# Side-chain replacements in a minibinder for a DUF6974 protein

The target, a DUF6974 domain-containing protein from Alphaproteobacteria: MTKLMNVTIQTFKTENEMELSISRWDGVKDQFMPLFRDAGLVRYSTSKVWNREGQFQLLHVFEYRDQEAAEACIPIWQKIETKWKEKIENVTSGYRGVLIDQFNFDHHHH

The starting binder, a 70-residue miniprotein: MYENYTAEELLEAARKVIGEDGEIVSPSGFFGEFLFQTVDLLAQKDLSEEAREEAMEALRKSLKKLREEQ

In silico complex, binder last:
């Protein structure tokens, strides 16, 4: 089975909505991170996009161990949707990739 | 409405919502991510019958939520 790299971009109408979305995710995410880890999510990161003038975007990167891990995360995503009470509309888009090469560099000197 | 849809019909309905550009107006936080993940799962050819039924039900709920939020 092959590692998966899923990239999701959320675009918000305003900076305040983007910041509120960050704040609300921070308020709930700790209860889901152990579930994601145990299901096989290897890495998750979130970034504010800075090079799209006039837009307010978050970039999320999900690295799954394999297809089985991505499948195991579906119930976790369902649980998140059940607990997400407030509506912060966003345009969601994304890319689903199969990882074909990866390098991890550490603080190790040559 | 979606109770009688086949997997292929559910996928077609989801793809119409997502569009060719791969964008969806998500009514809440990570709803769009959940929809994309469910569509990706259901599209797999070697999915077990149990996993297929779970993905179909998840997709039905997602599509129903979108209609209700309009």

The site lies between the target's strands and a helical stretch running from Gln67 to Glu81. The binder pairs a short strand with target Asn90 and Thr92, sets a loop against target Trp25, His60 and Trp77, and lays helix 2 between target Ile74 and Arg96.

All structures and binding changes here are a computational model's predictions, not observations. Each candidate carries replacements in the binder and is compared with the parent sequence, the best design up to that point.

## The strand and the loop that follows it

Candidate 1 changes isoleucine 24 to valine, proline 27 to lysine and leucine 41 to isoleucine. Ile24 pairs with target Thr92, Pro27 grazes target Lys87 to Glu89, and Leu41 rests on target Glu71 and Ile74. Affinity is estimated to be lower than the parent's. The model cannot place this binder reliably, so contacts offer no explanation.

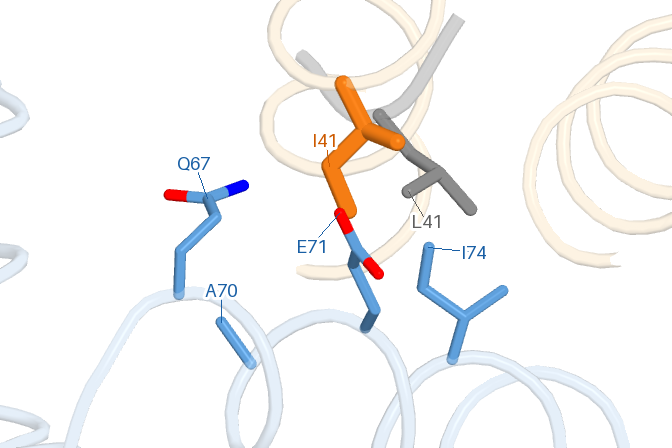
Leucine 41 to isoleucine near target Glu71 and Ile74, with the old side chain gray, the new one orange and target residues blue. Here and below, any dashes link polar atoms that lie close in one sampled model; only those that persist from model to model count as bonds in the text.

Candidate 2 changes phenylalanine 30 to isoleucine and phenylalanine 31 to tyrosine. Phe30 sits against target Trp25, His60 and Trp77, while Phe31 touches target Glu81 and hydrogen-bonds to it through the backbone. Predicted binding is far worse than the parent's. No dependable pose emerges; isoleucine may be a poor substitute for a flat ring among aromatic neighbors.

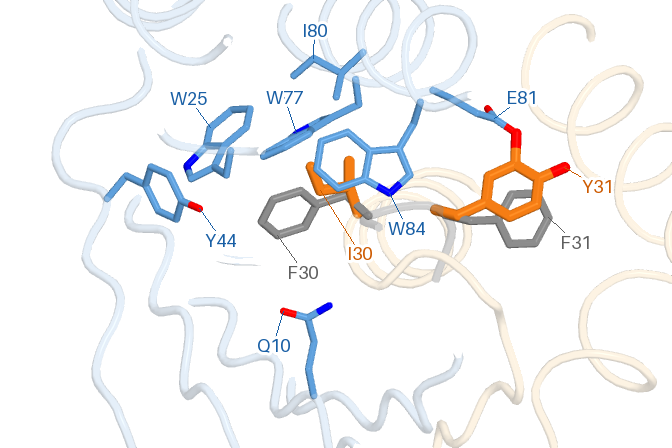
Phenylalanine 30 to isoleucine and phenylalanine 31 to tyrosine, near target Trp25, Trp77 and Glu81.

Candidate 3 changes proline 27, at the fringe of the target's Lys87 loop, to lysine, and phenylalanine 31, on target Glu81, to leucine. Against the parent sequence, it likely wins on binding, and both replacements carry forward. Leu31 keeps the Glu81 contacts, while Lys27 lies against target Glu89 and forms a backbone hydrogen bond with Ile88. Unlike proline, lysine has an amide hydrogen to donate, which may extend the strand pairing, although the same replacement was in candidate 1.

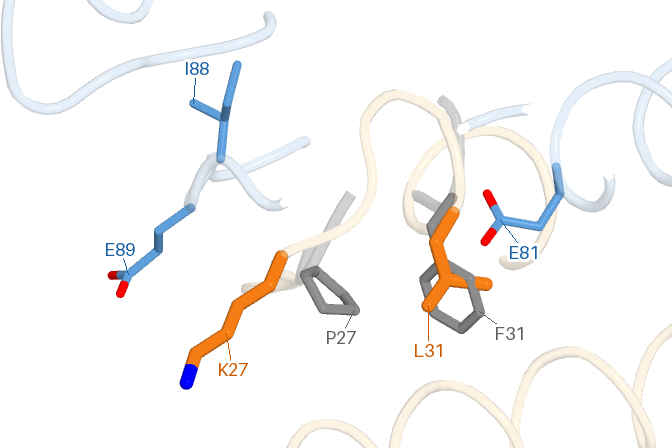
Proline 27 to lysine and phenylalanine 31 to leucine, with target Glu81, Ile88 and Glu89.

## The helical faces and their neighbors

Candidate 4 changes isoleucine 24 to valine, phenylalanine 36 to leucine and glutamate 54 to leucine. Ile24 pairs with target Thr92, Phe36 covers Thr92 and Ser93, and Glu54 only brushes target Pro75. The prediction points to stronger binding, making this the parent sequence. Val24 and Leu36 preserve those contacts, and Leu54 settles onto target Ile74 and Pro75. This nonpolar patch plausibly prefers leucine to a charged side chain.

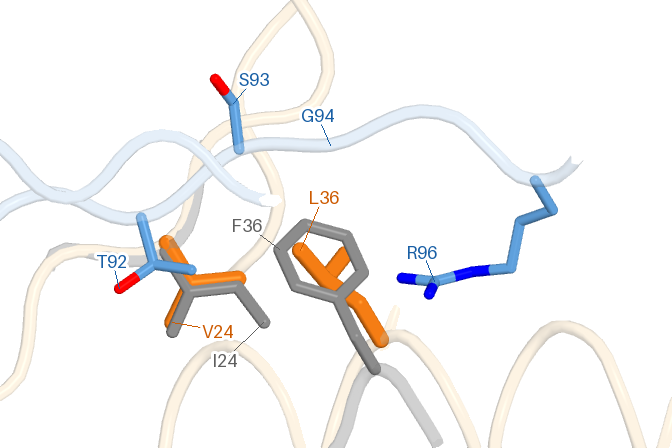
Phenylalanine 36 to leucine and isoleucine 24 to valine, beside target Thr92 and Ser93.

Candidate 5 changes leucine 41, on target Glu71 and Ile74, to isoleucine, and lysine 61, just within reach of target Gln78, to glutamine. Of the two sequences, the better predicted binder is the candidate, which becomes the parent. The contacts stay the same and do not explain the gain. Every replacement from candidate 1 is now in the parent sequence, a sign that their effects depend on context.

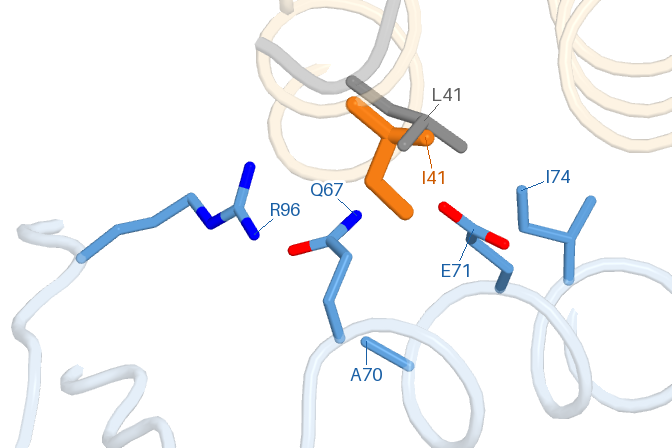
Leucine 41 to isoleucine, with target Ala70, Glu71 and Ile74.

Candidate 6 changes glutamate 23 to lysine, leucine 31 to lysine and glutamine 37 to glycine. Glu23 touches target Val91, Leu31 makes a backbone hydrogen bond to target Glu81, and Gln37 meets target Asn6 and hydrogen-bonds to Tyr64. Affinity is estimated to be far lower than the parent's. Lys23 stays on Val91 and Lys31 gains a salt bridge to Glu81, but binder residues 28, 30, 31 and 65 lose hydrogen bonds to that glutamate. Gly37 gives up both partners. One new charge pair probably cannot repay these losses.

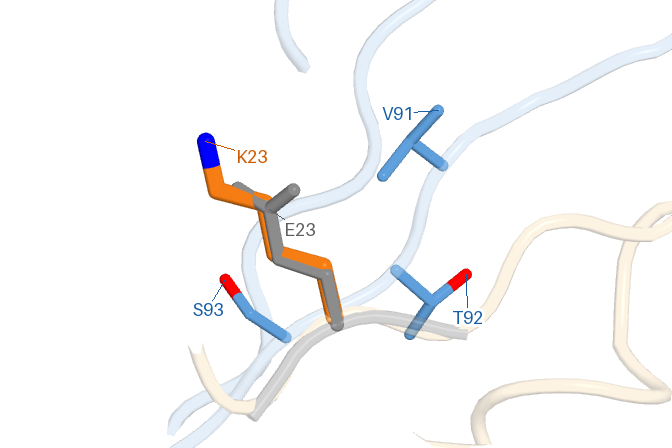
Glutamate 23 to lysine, near target Val91, Thr92 and Ser93.

Candidate 7 changes glutamine 37 to aspartate, aspartate 40 to phenylalanine and alanine 55 to leucine. Gln37 contacts target Asn6 and Tyr64, Asp40 lies against target Arg96, and Ala55 skims target Ile74. Modelled binding is much worse than the parent's. Asp37 bonds to Asn6 and Arg96 but leaves Tyr64, Phe40 rests on Arg96, and Leu55 reaches Ile74. These contacts look reasonable and leave the drop unexplained.

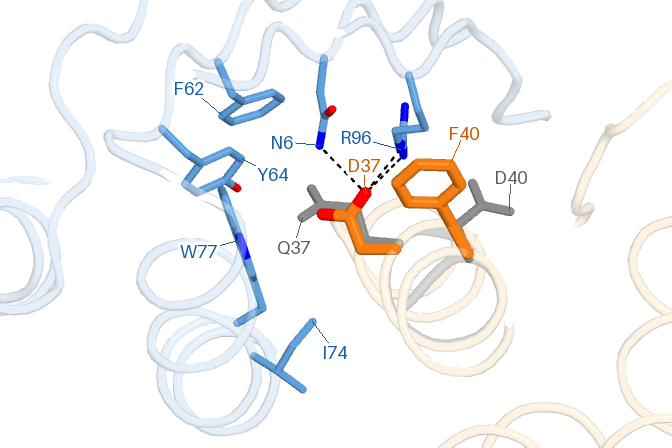
Glutamine 37 to aspartate and aspartate 40 to phenylalanine, with target Asn6, Tyr64 and Arg96.

Candidate 8 changes phenylalanine 30 to tyrosine, isoleucine 41 to leucine and leucine 54 to isoleucine. Phe30 occupies the target's aromatic pocket, here including Trp84; Ile41 and Leu54 share target Ile74 and touch Glu71 and Pro75, respectively. Against the parent sequence, it likely loses by a wide margin. Tyr30 gains a hydrogen bond to target Tyr44 but leaves Trp84, Leu41 leaves Ile74, and Ile54 leaves Pro75. Looser nonpolar packing may outweigh the added bond.

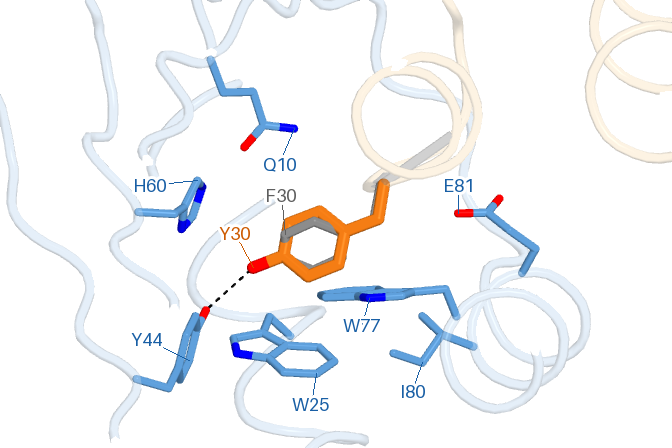
Phenylalanine 30 to tyrosine, among target Trp25, Tyr44, His60 and Trp77.

## The central loop and the rim

Candidate 9 changes glutamate 23 to proline, lysine 27 to glutamate and leucine 31 to phenylalanine. The old residues contact target Val91, Ile88 and Glu89, and Glu81, respectively. The prediction points to much weaker binding. The pose is uncertain, though repulsion between Glu27 and target Glu89 is one possible cause.

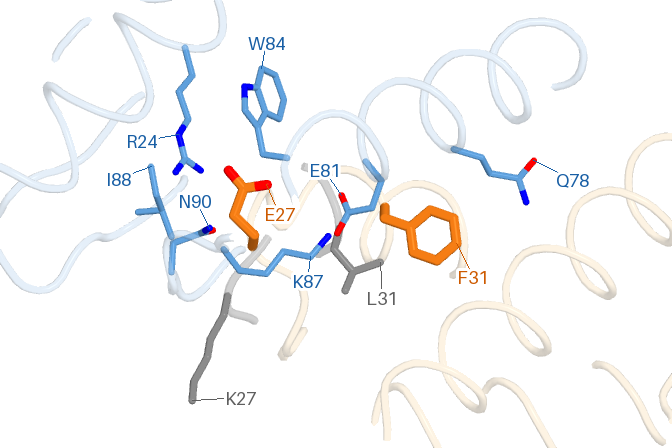
Lysine 27 to glutamate and leucine 31 to phenylalanine, near target Glu81, Lys87 and Ile88.

Candidate 10 changes valine 17, which has no lasting target contact, to alanine, and alanine 51, on target Glu71, to glycine. Of the two sequences, neither is predicted to bind better, so the parent stays. Ala17 remains off the interface, Gly51 hardly reaches Glu71, and binder Ile41 lets go of it. Packing on this glutamate seems to matter little.

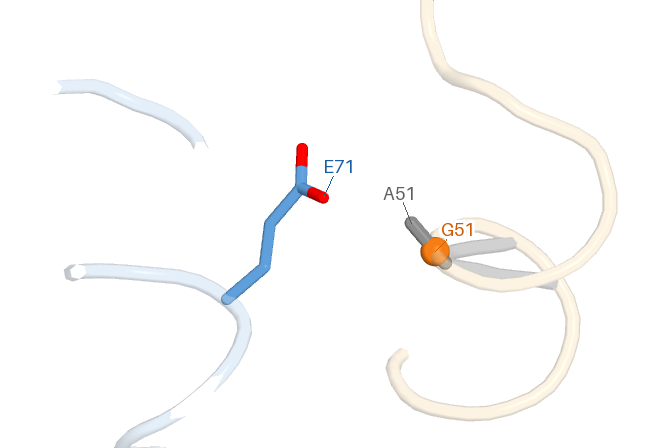
Alanine 51 to glycine, beside target Glu71.

Candidate 11 changes glycine 29 to leucine, phenylalanine 30 to asparagine and glutamine 37 to isoleucine. Gly29's backbone bonds to target Gln10, Phe30 fills the aromatic pocket, and Gln37 bonds to target Tyr64. Affinity is estimated to be far below the parent's. No trustworthy complex results. Leucine may crowd the turn, and small, polar asparagine would fill the pocket poorly.

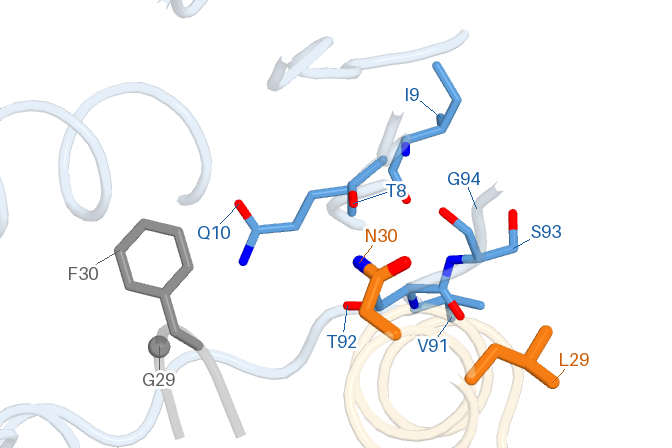
Phenylalanine 30 to asparagine and glycine 29 to leucine, laid onto the earlier design's pose near target Thr8, Gln10 and Thr92.

Candidate 12 changes valine 25 to leucine, serine 26 to arginine and alanine 51 to valine. Val25 touches target Glu89, Ser26 pairs with target Asn90, and Ala51 touches target Glu71. Computed binding is far worse than the parent's. The binder's placement is doubtful, but bulkier side chains might disturb the strand pairing.

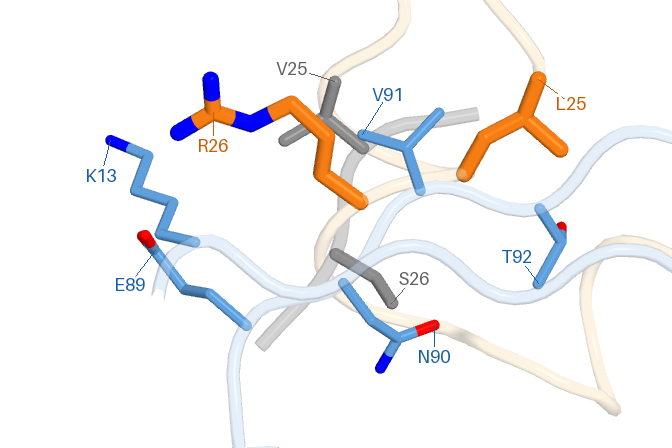
Serine 26 to arginine and valine 25 to leucine, near target Glu89, Asn90 and Val91.

Candidate 13 changes glutamate 20 to proline, threonine 38 to serine and alanine 51 to glycine. Only Ala51 has a steady partner, target Glu71. Against the parent sequence, it likely wins on binding, and all three replacements carry forward. Pro20 and Ser38 make no steady contact and Gly51 withdraws from Glu71, so the interface does not explain the gain. Proline could be stiffening the loop before the binder's strand.

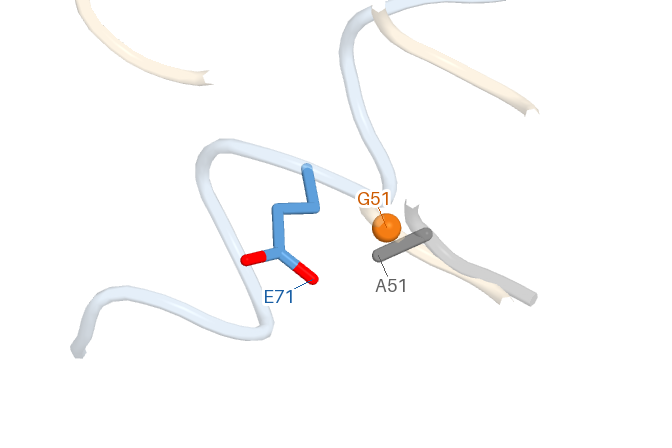
Alanine 51 to glycine, with target Glu71.

## The charged and polar contacts

Candidate 14 changes lysine 27, against target Ile88 and Glu89, to tyrosine, and glycine 51, at the edge of target Glu71, to arginine. The prediction points to weaker binding than the parent's. Yet Tyr27 keeps the backbone pairing, touches target Lys87 and hydrogen-bonds to Glu89, while Arg51 forms a salt bridge with Glu71. Such polar contacts may barely repay the water they displace, and the positive charge near Glu89 is gone.

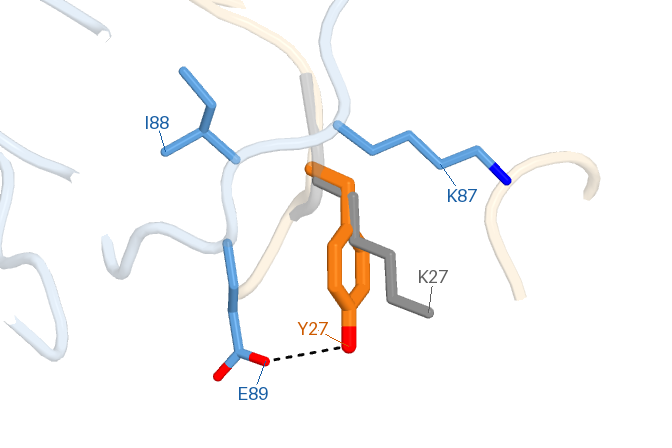
Lysine 27 to tyrosine, with target Lys87, Ile88 and Glu89.

Candidate 15 changes leucine 31 to arginine and glutamate 33 to aspartate. Leu31's backbone bonds to target Glu81; Glu33 hydrogen-bonds to target Thr8 and forms a salt bridge with Arg96. Of the two sequences, the parent is predicted to bind far better. Asp33 retains those partners. Arg31 adds a salt bridge to Glu81, but binder Lys65 loses its bonds there. As in candidate 6, a positive charge at position 31 may disrupt an existing network.

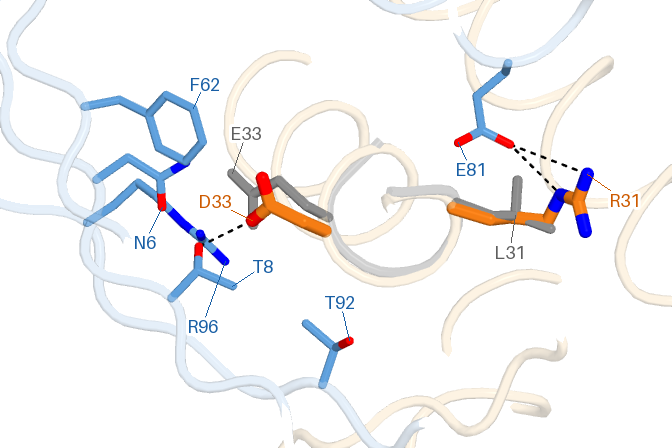
Glutamate 33 to aspartate and leucine 31 to arginine, with target Thr8, Glu81 and Arg96.

Candidate 16 changes valine 24, paired with target Thr92, to isoleucine, and glutamate 33, bonded to target Thr8 and Arg96, to threonine. Affinity is estimated to be lower than the parent's. Ile24 adds packing on Thr92, while Thr33 trades both polar bonds for contact with target Phe62. Losing the acid that complements Arg96 is the likelier cause.

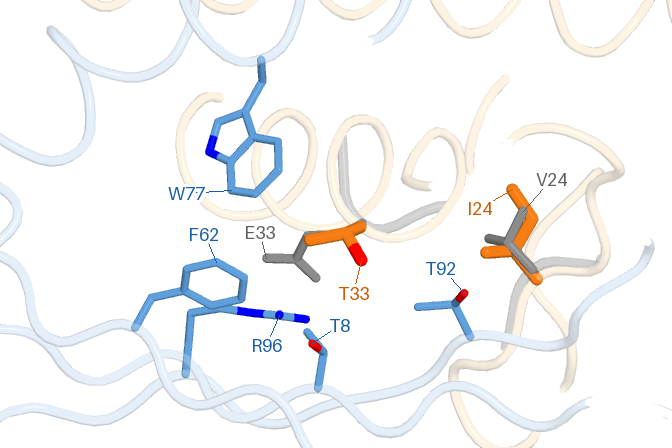
Glutamate 33 to threonine and valine 24 to isoleucine, with target Thr8, Phe62, Thr92 and Arg96.

Candidate 17 changes lysine 27, beside target Ile88 and Glu89, to tryptophan, and leucine 31, bonded through its backbone to target Glu81, to tyrosine. Predicted binding is far worse than the parent's. Trp27 adds contacts with target Lys87 and Glu89, but Tyr31 loses the backbone bond, and binder Phe30 slips off target Trp25 and His60. The large rings may pull the loop out of position.

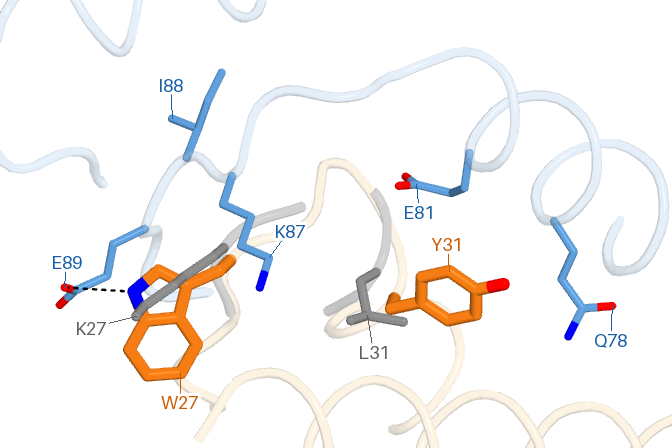
Lysine 27 to tryptophan and leucine 31 to tyrosine, with target Glu81, Lys87 and Glu89.

## The whole interface

The best design is candidate 13, which has a confidently modelled interface and is predicted to bind far better than the starting binder: MYENYTAEELLEAARKVIGPDGEVVSKSGFLGEFLLQSVDILAQKDLSEEGRELAMEALRQSLKKLREEQ

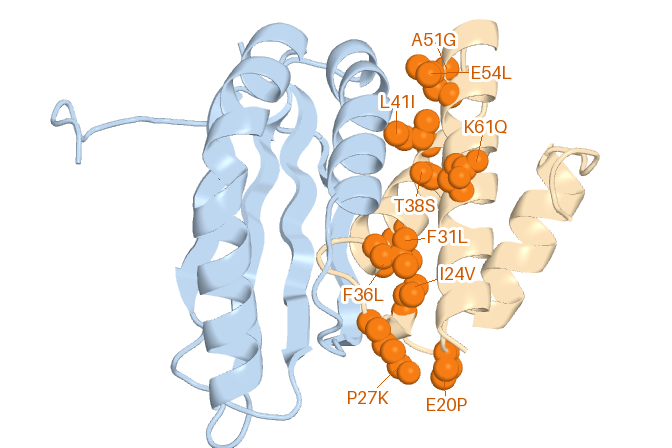
The final complex, with the target pale blue, the binder pale orange and side chains that differ from the start as orange spheres.

Since replacements always came in groups, preferences at single positions are inferences. The predictions favor backbone pairing of binder Val24, Ser26 and Lys27 with target Thr92, Asn90 and Ile88. They favor glycine at binder position 29 and phenylalanine at 30, seated against target Trp25, His60 and Trp77, with binder Phe34 also on Trp77. Leucine at 31 accompanies an intact network from binder Ser28, the loop backbone and Lys65 to target Glu81.

Elsewhere, the predictions favor acids at binder positions 33 and 40 facing target Arg96, leucine at 36 over target Thr92 and Ser93, and aliphatic side chains at 41 and 54 near target Ile74. They disfavor replacing Phe30, adding bulk to the binder's strand, placing an acid or large ring at 27, and putting a positive charge or ring at 31. An extra salt bridge or hydrogen bond does not by itself mean better predicted binding, especially when the central loop loses contacts in exchange.